Target, a DUF4280 domain-containing protein: MPKYLTEKTILRCSCSITPGALEVTSQMFYIINGLKVATASDNKPIVNIPCFGNCMQCSPLQPCIPIPLTWEKLSTHFDVNGSKCLTQNSYIRCARGGIISILFVAQETTEEDA

Starting antibody Fv, with heavy (H:) and light (L:) chains each numbered sequentially: VH: DVQLKQSGPGLVQPSQSLSITCTVSGFSLSKSFLHWVRQSPGKGLEWLGVIFKNGNKGYNAAFISRLTISKDNSKSQVFFKMNSLQANDTGIYYCGRLDFSDGKAYWGQGTSVTVSS VL: DIQMTQTTSSLSASLGDRVTISCRASQDISFLLNWYQQKPDGTVKLLIYYKKNLYSGVPSRFSGSGSGTDYSLTISNLEQEDIATYFCQQSKSFPWTFGGGTKLEIK

Folding the sequences together gives this model.
């Protein structure tokens, strides 16, 4: 059972070596251990999806601003504000060619998408 | 059985070049980041650069004018070349597969380099 | 460049002690702080990555904590094999940078 994601979940990009933390701005009502639950609406560059440091799609290497598309593999059981929640299986493609996925969840929790 | 084996000794005359080959096994070089780090008495541990999965490179600005990192995926080898060595370049040079997103940290055995007068 | 500072250069302790080694970054590195052990023979091994994640095969008596600019490595129940120098290293941005090290000796 995949766990729900919250703010501060650590994301990685397939084109970079530096991970970054997810920020949640889509809602403030559902909280797990003091952290806001992330939804598919948390997909804005720099606001929700961080810069991942140096990107191998750049020549020369330099930090890039990601161009996140749409979150995939969303929760099938839980919505917040009309948006599906994210889970450990969720990922979001970057238009620059990277795949942004979950490195590890932000907290030790038992909250899972049943 | 991941291994990074580094070539050769390093008694180097001043102003000459240093070449180190890091030969890897137990993982795919084309899917890995390879870093170079040195340790010297005067400056401790210093990160020198990285070669990315696709061959793009990042260098420490202090070394960029004299350092070249390259690789040959088919031979599983990463190459380190640094020009114009001076006495303060004496130290131990390491190659490393350092990918904390995968929880991977493997080091070569180190290459001791002495720049003698 | 981000400077990493370990103000304690050496530390003596007794077997079984709990010791804490501090590390400070010149700017916020979030959680992107790693700890390495260097044995007297020169062998360097990763202990902790990303603040608190124990590297494979590292004993559970090692732990990491901290946030922002201030981080710590704690060794509980000190053992003879823990004689080594301990380095912190930030992986937030290139160039990756290391602290000066803290040499741990057993009384």
């Amino acid at each position: 059972m995949p766990k729900y994601l919250t703010e501060k979940t650590i994301l990685r990009c397939s084109c970079s070596i530096t991970p970054g933390a997810l920020e949640v701005t889509s809602q403030m009502f559902y909280i797990i251990n003091g952290l806001k639950v992330a939804t598919a609406s948390d997909n804005k560059p720099i606001v929700n999806i961080p810069c991942f440091g140096n990107c191998m799609q750049c020549s020369p290497l330099q930090p890039c601003i990601p161009i996140p598309l749409t979150w995939e593999k969303l929760s099938t059981h839980f919505d917040v504000n009309g948006s599906k929640c994210l889970t450990q299986n969720s990922y979001i493609r970057c238009a620059r060619g990277g795949i942004i996925s979950i490195l590890f969840v932000a907290q030790e929790t038992t909250e899972e998408d049943a | 059985d991941v291994q990074l084996k580094q070539s050769g000794p390093g008694l180097v005359q001043p102003s000459q070049s240093l070449s180190i080959t890091c030969t890897v096994s137990g993982f795919s070089l084309s899917k890995s980041f390879l870093h170079w780090v040195r340790q010297s008495p005067g400056k401790g541990l210093e990160w020198l650069g990285v070669i990315f999965k696709n061959g793009n490179k990042g260098y420490n600005a202090a070394f960029i004018s004299r350092l070249t990192i390259s690789k040959d995926n088919s031979k599983s080898q990463v190459f380190f070349k640094m020009n114009s060595l001076q006495a303060n370049d004496t130290g131990i040079y390491y190659c490393g597969r350092l990918d904390f997103s995968d929880g991977k940290a493997y080091w070569g055995q180190g290459t001791s380099v002495t720049v003698s007068s | 460049d981000i400077q990493m500072t370990q103000t304690t250069s050496s530390l003596s302790a007794s077997l079984g002690d709990r010791v804490t080694i501090s590390c400070r970054a010149s700017q916020d590195i979030s959680f992107l702080l790693n700890w390495y052990q260097q044995k007297p023979d020169g062998t360097v091994k990763l202990l902790i990555y990303y603040k608190k994640n124990l590297y494979s095969g590292v004993p559970s008596r090692f732990s990491g904590s901290g946030s922002g600019t201030d981080y710590s490595l704690t060794i509980s129940n000190l053992e003879q094999e823990d004689i080594a120098t301990y380095f912190c290293q930030q992986s937030k941005s290139f160039p990756w940078t290391f602290g000066g090290g803290t040499k741990l000796e057993i009384k």

All structures and outcomes here are computed predictions, and none has been measured.

## Round 1

The swap L:L32A is predicted to weaken binding severely against the starting design, the first baseline. In CDR-L1, L:Leu32 rests on target Pro19, whereas the alanine variant has no reliable placement. A methyl group is probably too short to cover the proline ring.

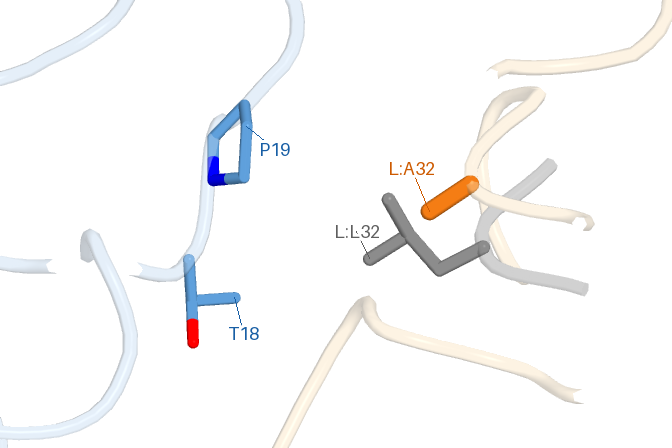
L:L32A near target Thr18 and Pro19, with the old side chain gray, the new one orange and target residues blue. Throughout, dashed lines are the polar contacts of just the one model drawn; the text goes by what most predictions agree on, which may be fewer bonds.

## Round 2

H:F52L is expected to give a much weaker binder. H:Phe52 in CDR-H2 lies against target Met56 and Leu61, and with leucine the complex is no longer modelled convincingly. This nonpolar patch may need the broad face of an aromatic ring.

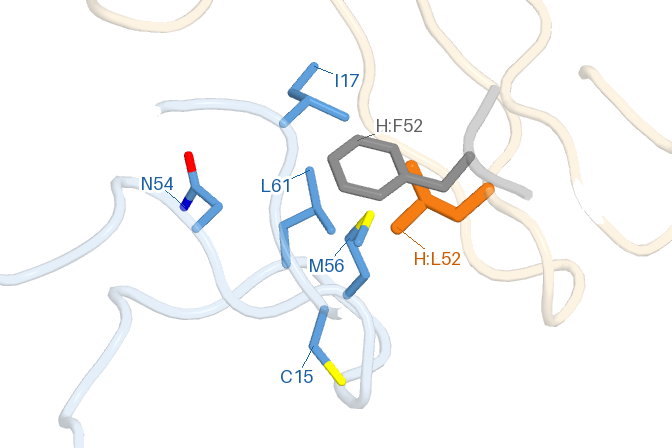
H:F52L among target Cys15, Ile17, Asn54, Met56 and Leu61.

## Round 3

Together, H:N54F and L:L32I are predicted to be highly damaging. H:Asn54 in CDR-H2 touches target Met56 and hydrogen-bonds to its backbone, which a phenylalanine side chain cannot do. Isoleucine branches earlier than leucine and may fit target Pro19 differently. The variant docks uncertainly, and either swap could be responsible.

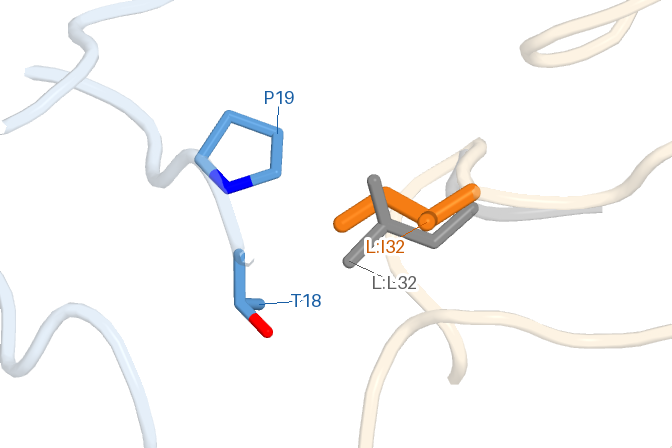
L:L32I by target Thr18 and Pro19, with the variant superimposed on the baseline pose.

## Round 4

L:F94L is predicted to be tolerated, leaving the baseline unchanged. At this CDR-L3 position, leucine meets target Ile17 and Asn54 just as phenylalanine does, so the ring appears dispensable here. Elsewhere, H:Phe33 picks up target Ser16.

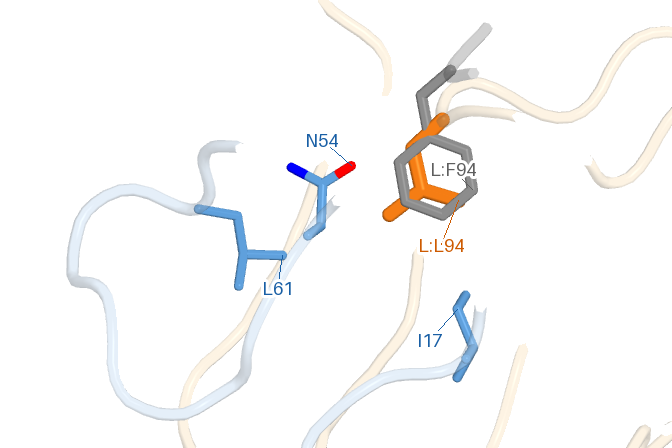
L:F94L beside target Ile17, Asn54 and Leu61.

## Round 5

Combining H:F52Y with H:K57T is predicted to boost binding, and both enter the baseline. H:Tyr52 retains target Met56 and Leu61, reaches Ile17 and Asn54, and hydrogen-bonds to the Asn54 backbone. Neighbouring H:Lys53 gains a hydrogen bond to the backbone of target Ser14. Position H:57 only grazes target Leu61 either way. The contacts point to tyrosine, which adds a hydroxyl while keeping the ring, but neither swap is tested alone.

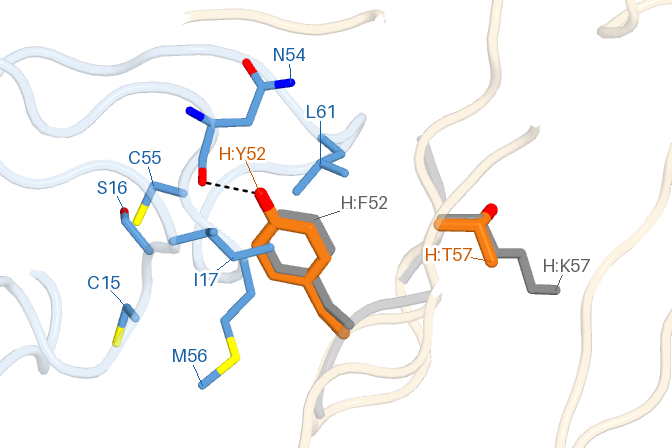
H:F52Y and H:K57T near target Ile17, Asn54, Met56 and Leu61.

## Round 6

H:N56Q with L:F94L performs about like the baseline in silico, and the pair is not retained. In CDR-H2, H:Asn56 hydrogen-bonds to the backbone of target Met56 and Cys58. The longer glutamine also bonds to the Leu61 backbone and presses against Ser59 and Leu61. L:Leu94, however, leaves target Asn54 and merely brushes Thr18.

Elsewhere on the target, H:Val50 gains Ile17 and L:Leu32 gains Ile10, while H:Tyr52 loses its packing with Asn54 and H:Ser101 with Arg12 and Leu103. These shifts may cancel out.

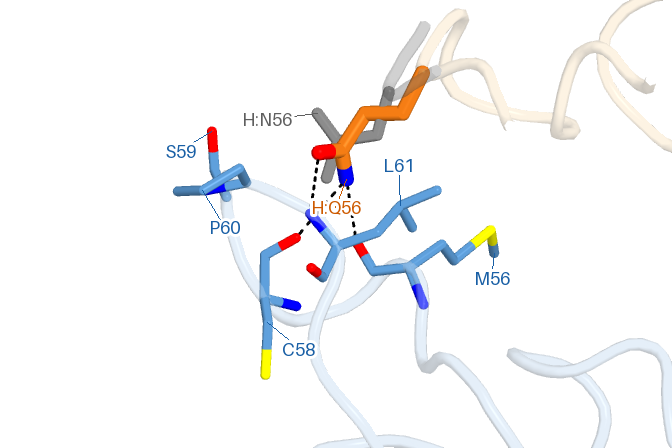
H:N56Q alongside target Met56, Cys58, Ser59, Pro60 and Leu61.

## Round 7

Pairing H:Y52V with H:N56Q is predicted to diminish binding sharply. Valine removes the ring that spans target Ile17, Asn54, Met56 and Leu61, and no dependable binding mode emerges. Because glutamine is accommodated in round 6, the missing ring is the likelier cause.

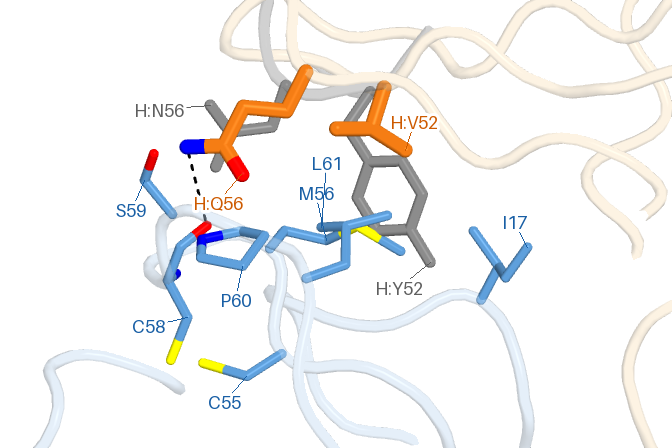
H:Y52V and H:N56Q near target Ile17, Met56, Cys58 and Leu61.

## Round 8

H:S101D underperforms the baseline in silico. At this CDR-H3 position, serine and aspartate both lie against target Arg12 and Leu103, so the contacts do not explain the decline. Despite the opposite charges, no salt bridge forms between the new aspartate and the arginine.

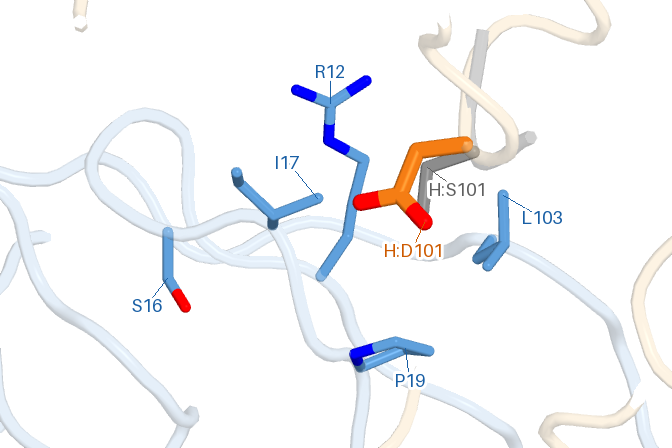
H:S101D near target Arg12, Ser16, Ile17, Pro19 and Leu103.

## Round 9

The variant carrying H:F33V and H:Y52E is expected to be a far weaker binder. H:Phe33 in CDR-H1 and H:Tyr52 both cover target Ile17, and without them the Fv cannot be placed reliably. Lost aromatic surface and a new charge beside nonpolar residues are both plausible causes.

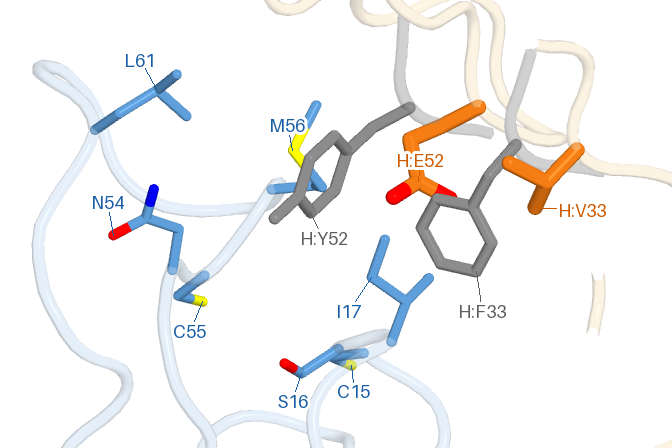
H:F33V and H:Y52E around target Ser16, Ile17, Asn54, Met56 and Leu61.

## Round 10

H:G58A is predicted to be neutral, so the baseline stands. Glycine and alanine alike only skim target Leu61 from CDR-H2, suggesting room for a methyl group but little to gain. L:Phe94 loses contact with target Asn54 at no evident cost.

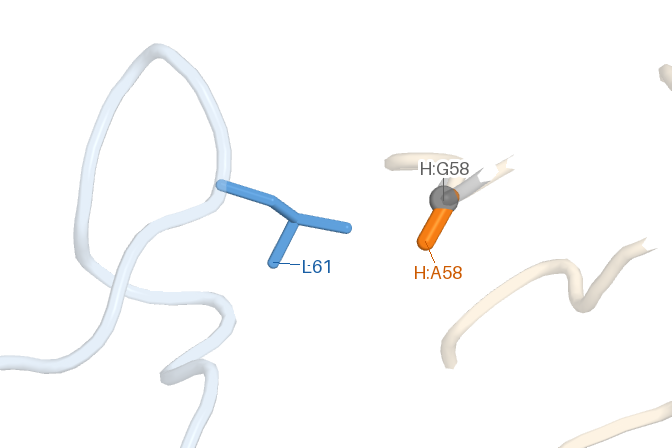
H:G58A next to target Leu61.

## Round 11

Alone, H:N56Q is predicted to strengthen binding and joins the baseline. Glutamine keeps the backbone hydrogen bonds to target Met56 and Cys58, extends them to Leu61 and lies against that leucine. Its extra reach apparently outweighs the loss of the contacts that H:Tyr52 and L:Phe94 make with target Asn54. Comparison with round 6 suggests that L:F94L offsets this benefit.

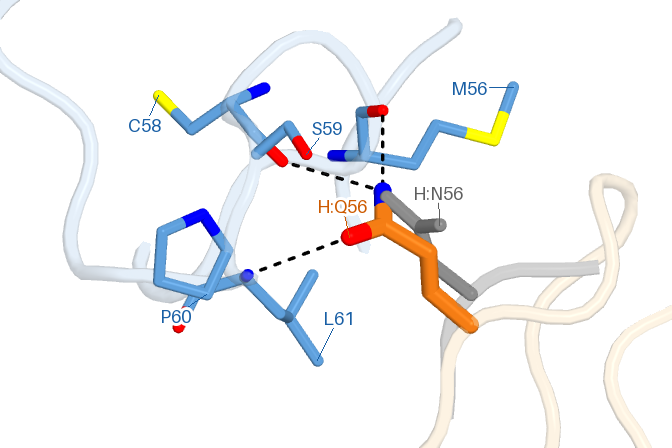
H:N56Q facing target Met56, Cys58, Ser59, Pro60 and Leu61.

## Round 12

H:F100D plus L:S30K is predicted to weaken binding. Neither H:Phe100 in CDR-H3 nor L:Ser30 in CDR-L1 consistently touches the target. The lysine also stays clear, and the aspartate only skims target Arg12 and Leu103, so direct contacts offer little explanation.

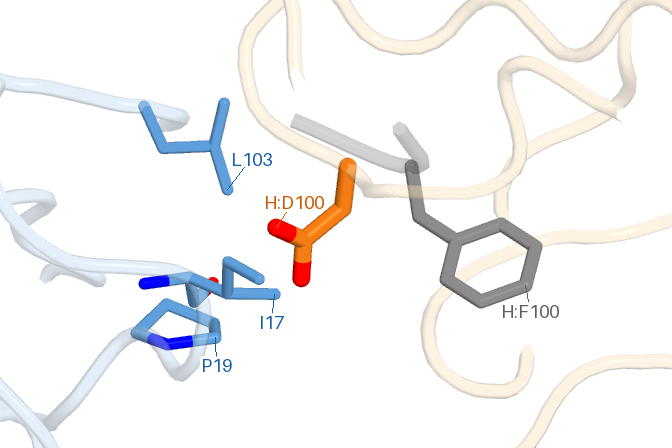
H:F100D with target Ile17, Pro19 and Leu103.

## Round 13

With L:S30K and L:F31L, the design underperforms greatly in silico. L:Phe31 in CDR-L1 leans on target Ile10, but neither new residue holds a lasting contact. A fresh salt bridge from L:Lys52 to target Glu108 does not compensate. The lost aromatic packing is the probable cause, although L:F31L is not isolated.

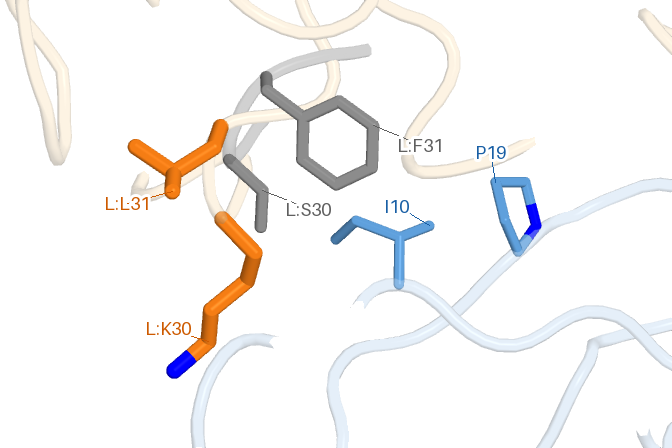
L:S30K and L:F31L near target Ile10 and Pro19.

## Round 14

H:Y52V combined with L:F94M is predicted to be very damaging. In the baseline, both rings meet target Ile17, and H:Tyr52 also covers Met56 and Leu61. The variant lacks a convincing orientation, as in round 7, again casting suspicion on the small valine.

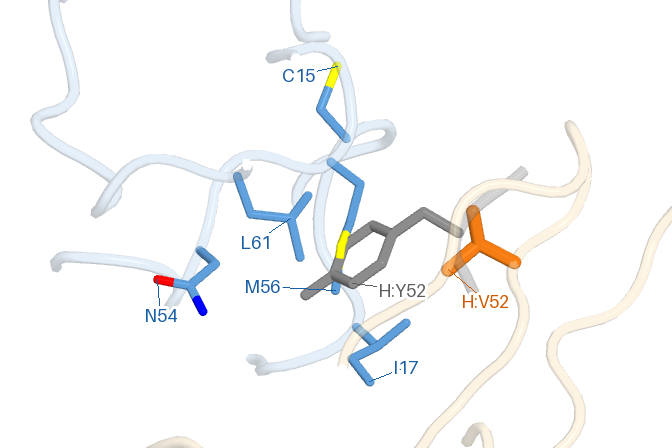
H:Y52V among target Cys15, Ile17, Asn54, Met56 and Leu61.

## Round 15

By itself, H:F100D is predicted to diminish binding, which could account for round 12. Aspartate again makes only glancing contact with target Arg12 and Leu103, while H:Asp99 now meets target Ile17. Since H:Phe100 has no persistent target contact, it may instead support the shape of CDR-H3.

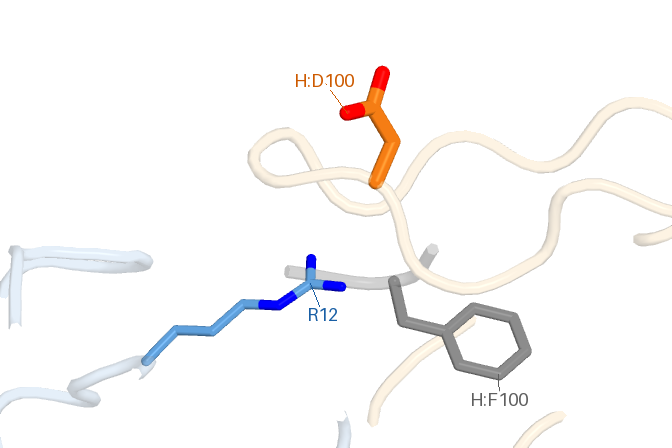
H:F100D near target Arg12, with the baseline binder superimposed on the new pose.

## Round 16

A much weaker binder is expected from H:F33G with H:D102G. The first swap strips a ring from target Ile17. The second removes an aspartate that forms a salt bridge with target Arg12 in the starting design but has no stable contact in this baseline. No trustworthy complex results, perhaps through lost packing or the flexibility of glycine.

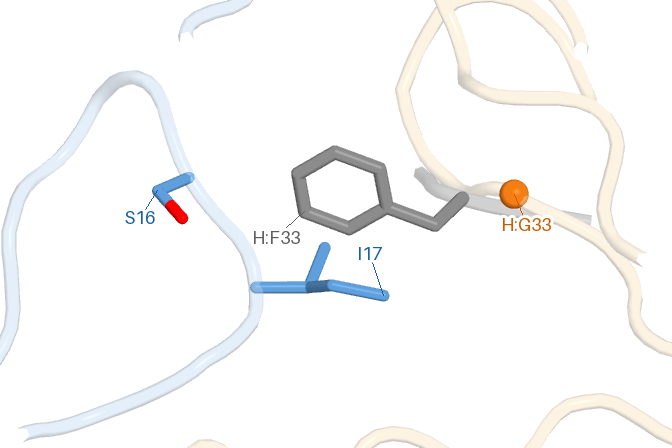
H:F33G beside target Ser16 and Ile17.

## Round 17

H:G58A together with H:D102F is predicted to be advantageous, and both pass into the baseline. In CDR-H3, H:Phe102 settles against target Arg12 in place of the disengaged aspartate; aromatic rings often pair well with arginine's flat, charged end. H:Ala58 still only grazes target Leu61, and L:Phe94 releases target Ile17. As H:G58A alone is neutral on an earlier baseline, phenylalanine probably supplies the gain.

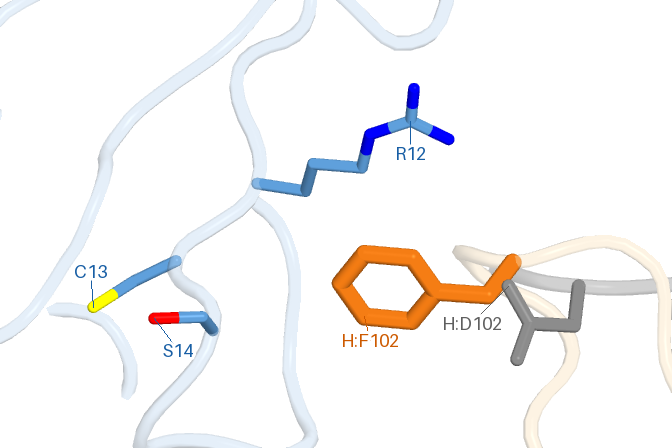
H:D102F by target Arg12, Cys13 and Ser14.

## Round 18

H:Q56N with H:S101F is predicted to weaken binding greatly. The shorter asparagine keeps the backbone hydrogen bond to target Met56 but loses those to Cys58 and Leu61. H:Phe101 spreads over target Arg12, Ser16 through Pro19, and Leu103, yet the backbone hydrogen bond between H:Ser101 and Arg12 disappears. L:Phe94 regains target Ile17, while H:Tyr52 loses it and H:Phe102 leaves target Arg12. The bulky ring may displace better contacts, though the two swaps cannot be separated here.

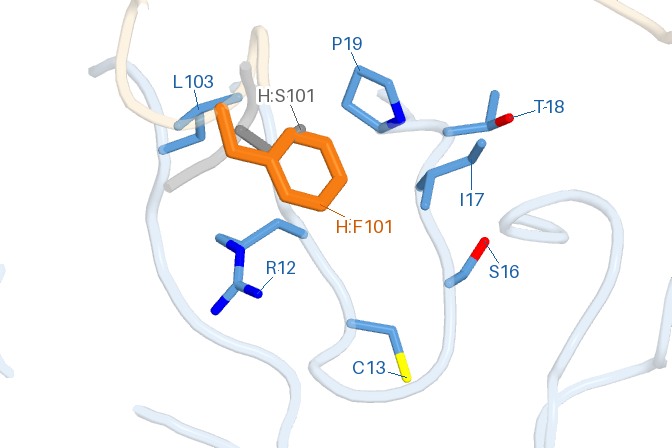
H:S101F among target Arg12, Ser16, Ile17, Thr18, Pro19 and Leu103.

## Final design

The best design comes from round 17. It carries H:F52Y, H:N56Q, H:K57T, H:G58A and H:D102F and is expected to be a far stronger binder than the start, although its interface is modelled with only moderate confidence.

Final sequence: VH: DVQLKQSGPGLVQPSQSLSITCTVSGFSLSKSFLHWVRQSPGKGLEWLGVIYKNGQTAYNAAFISRLTISKDNSKSQVFFKMNSLQANDTGIYYCGRLDFSFGKAYWGQGTSVTVSS VL: DIQMTQTTSSLSASLGDRVTISCRASQDISFLLNWYQQKPDGTVKLLIYYKKNLYSGVPSRFSGSGSGTDYSLTISNLEQEDIATYFCQQSKSFPWTFGGGTKLEIK

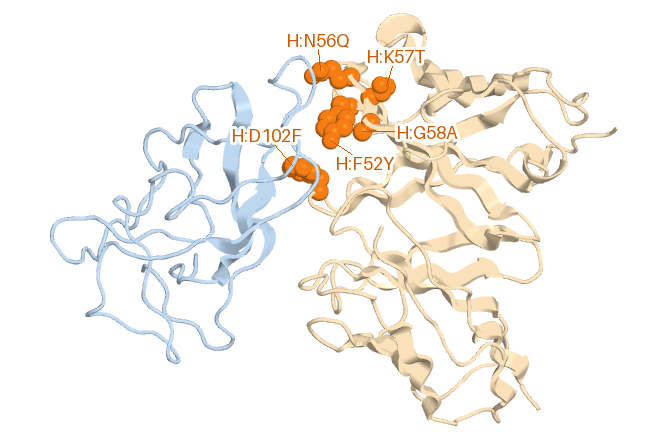
The whole final complex, with the target pale blue, the binder pale orange and side chains that differ from the start as orange spheres.

For this target, the predictions favor aromatic cover of nonpolar residues combined with hydrogen bonds to loop backbone. CDR-H2 supplies both. Tyrosine at H:52 spans target Ile17, Met56 and Leu61, glutamine at H:56 reaches the backbone of Met56, Cys58 and Leu61, and H:Lys53 and H:Asn54 bond to that of Ser14 and Met56. H:Phe33, H:Val50 and L:Trp96 also meet target Ile17. Around target Arg12, the favored arrangement is a small serine at H:101 between phenylalanines at H:100 and H:102.

In the light chain, the predictions favor keeping L:Phe31 on target Ile10 and L:Leu32 on Pro19; L:Tyr50, never varied, covers target Pro19, Leu103 and Phe104. They argue against shrinking H:52 or L:32 and against aspartate at H:100 or H:101, despite the nearby arginine. Less directly, the paired swaps also disfavor removing the rings at H:33 and L:31 or adding bulk at H:54 and H:101.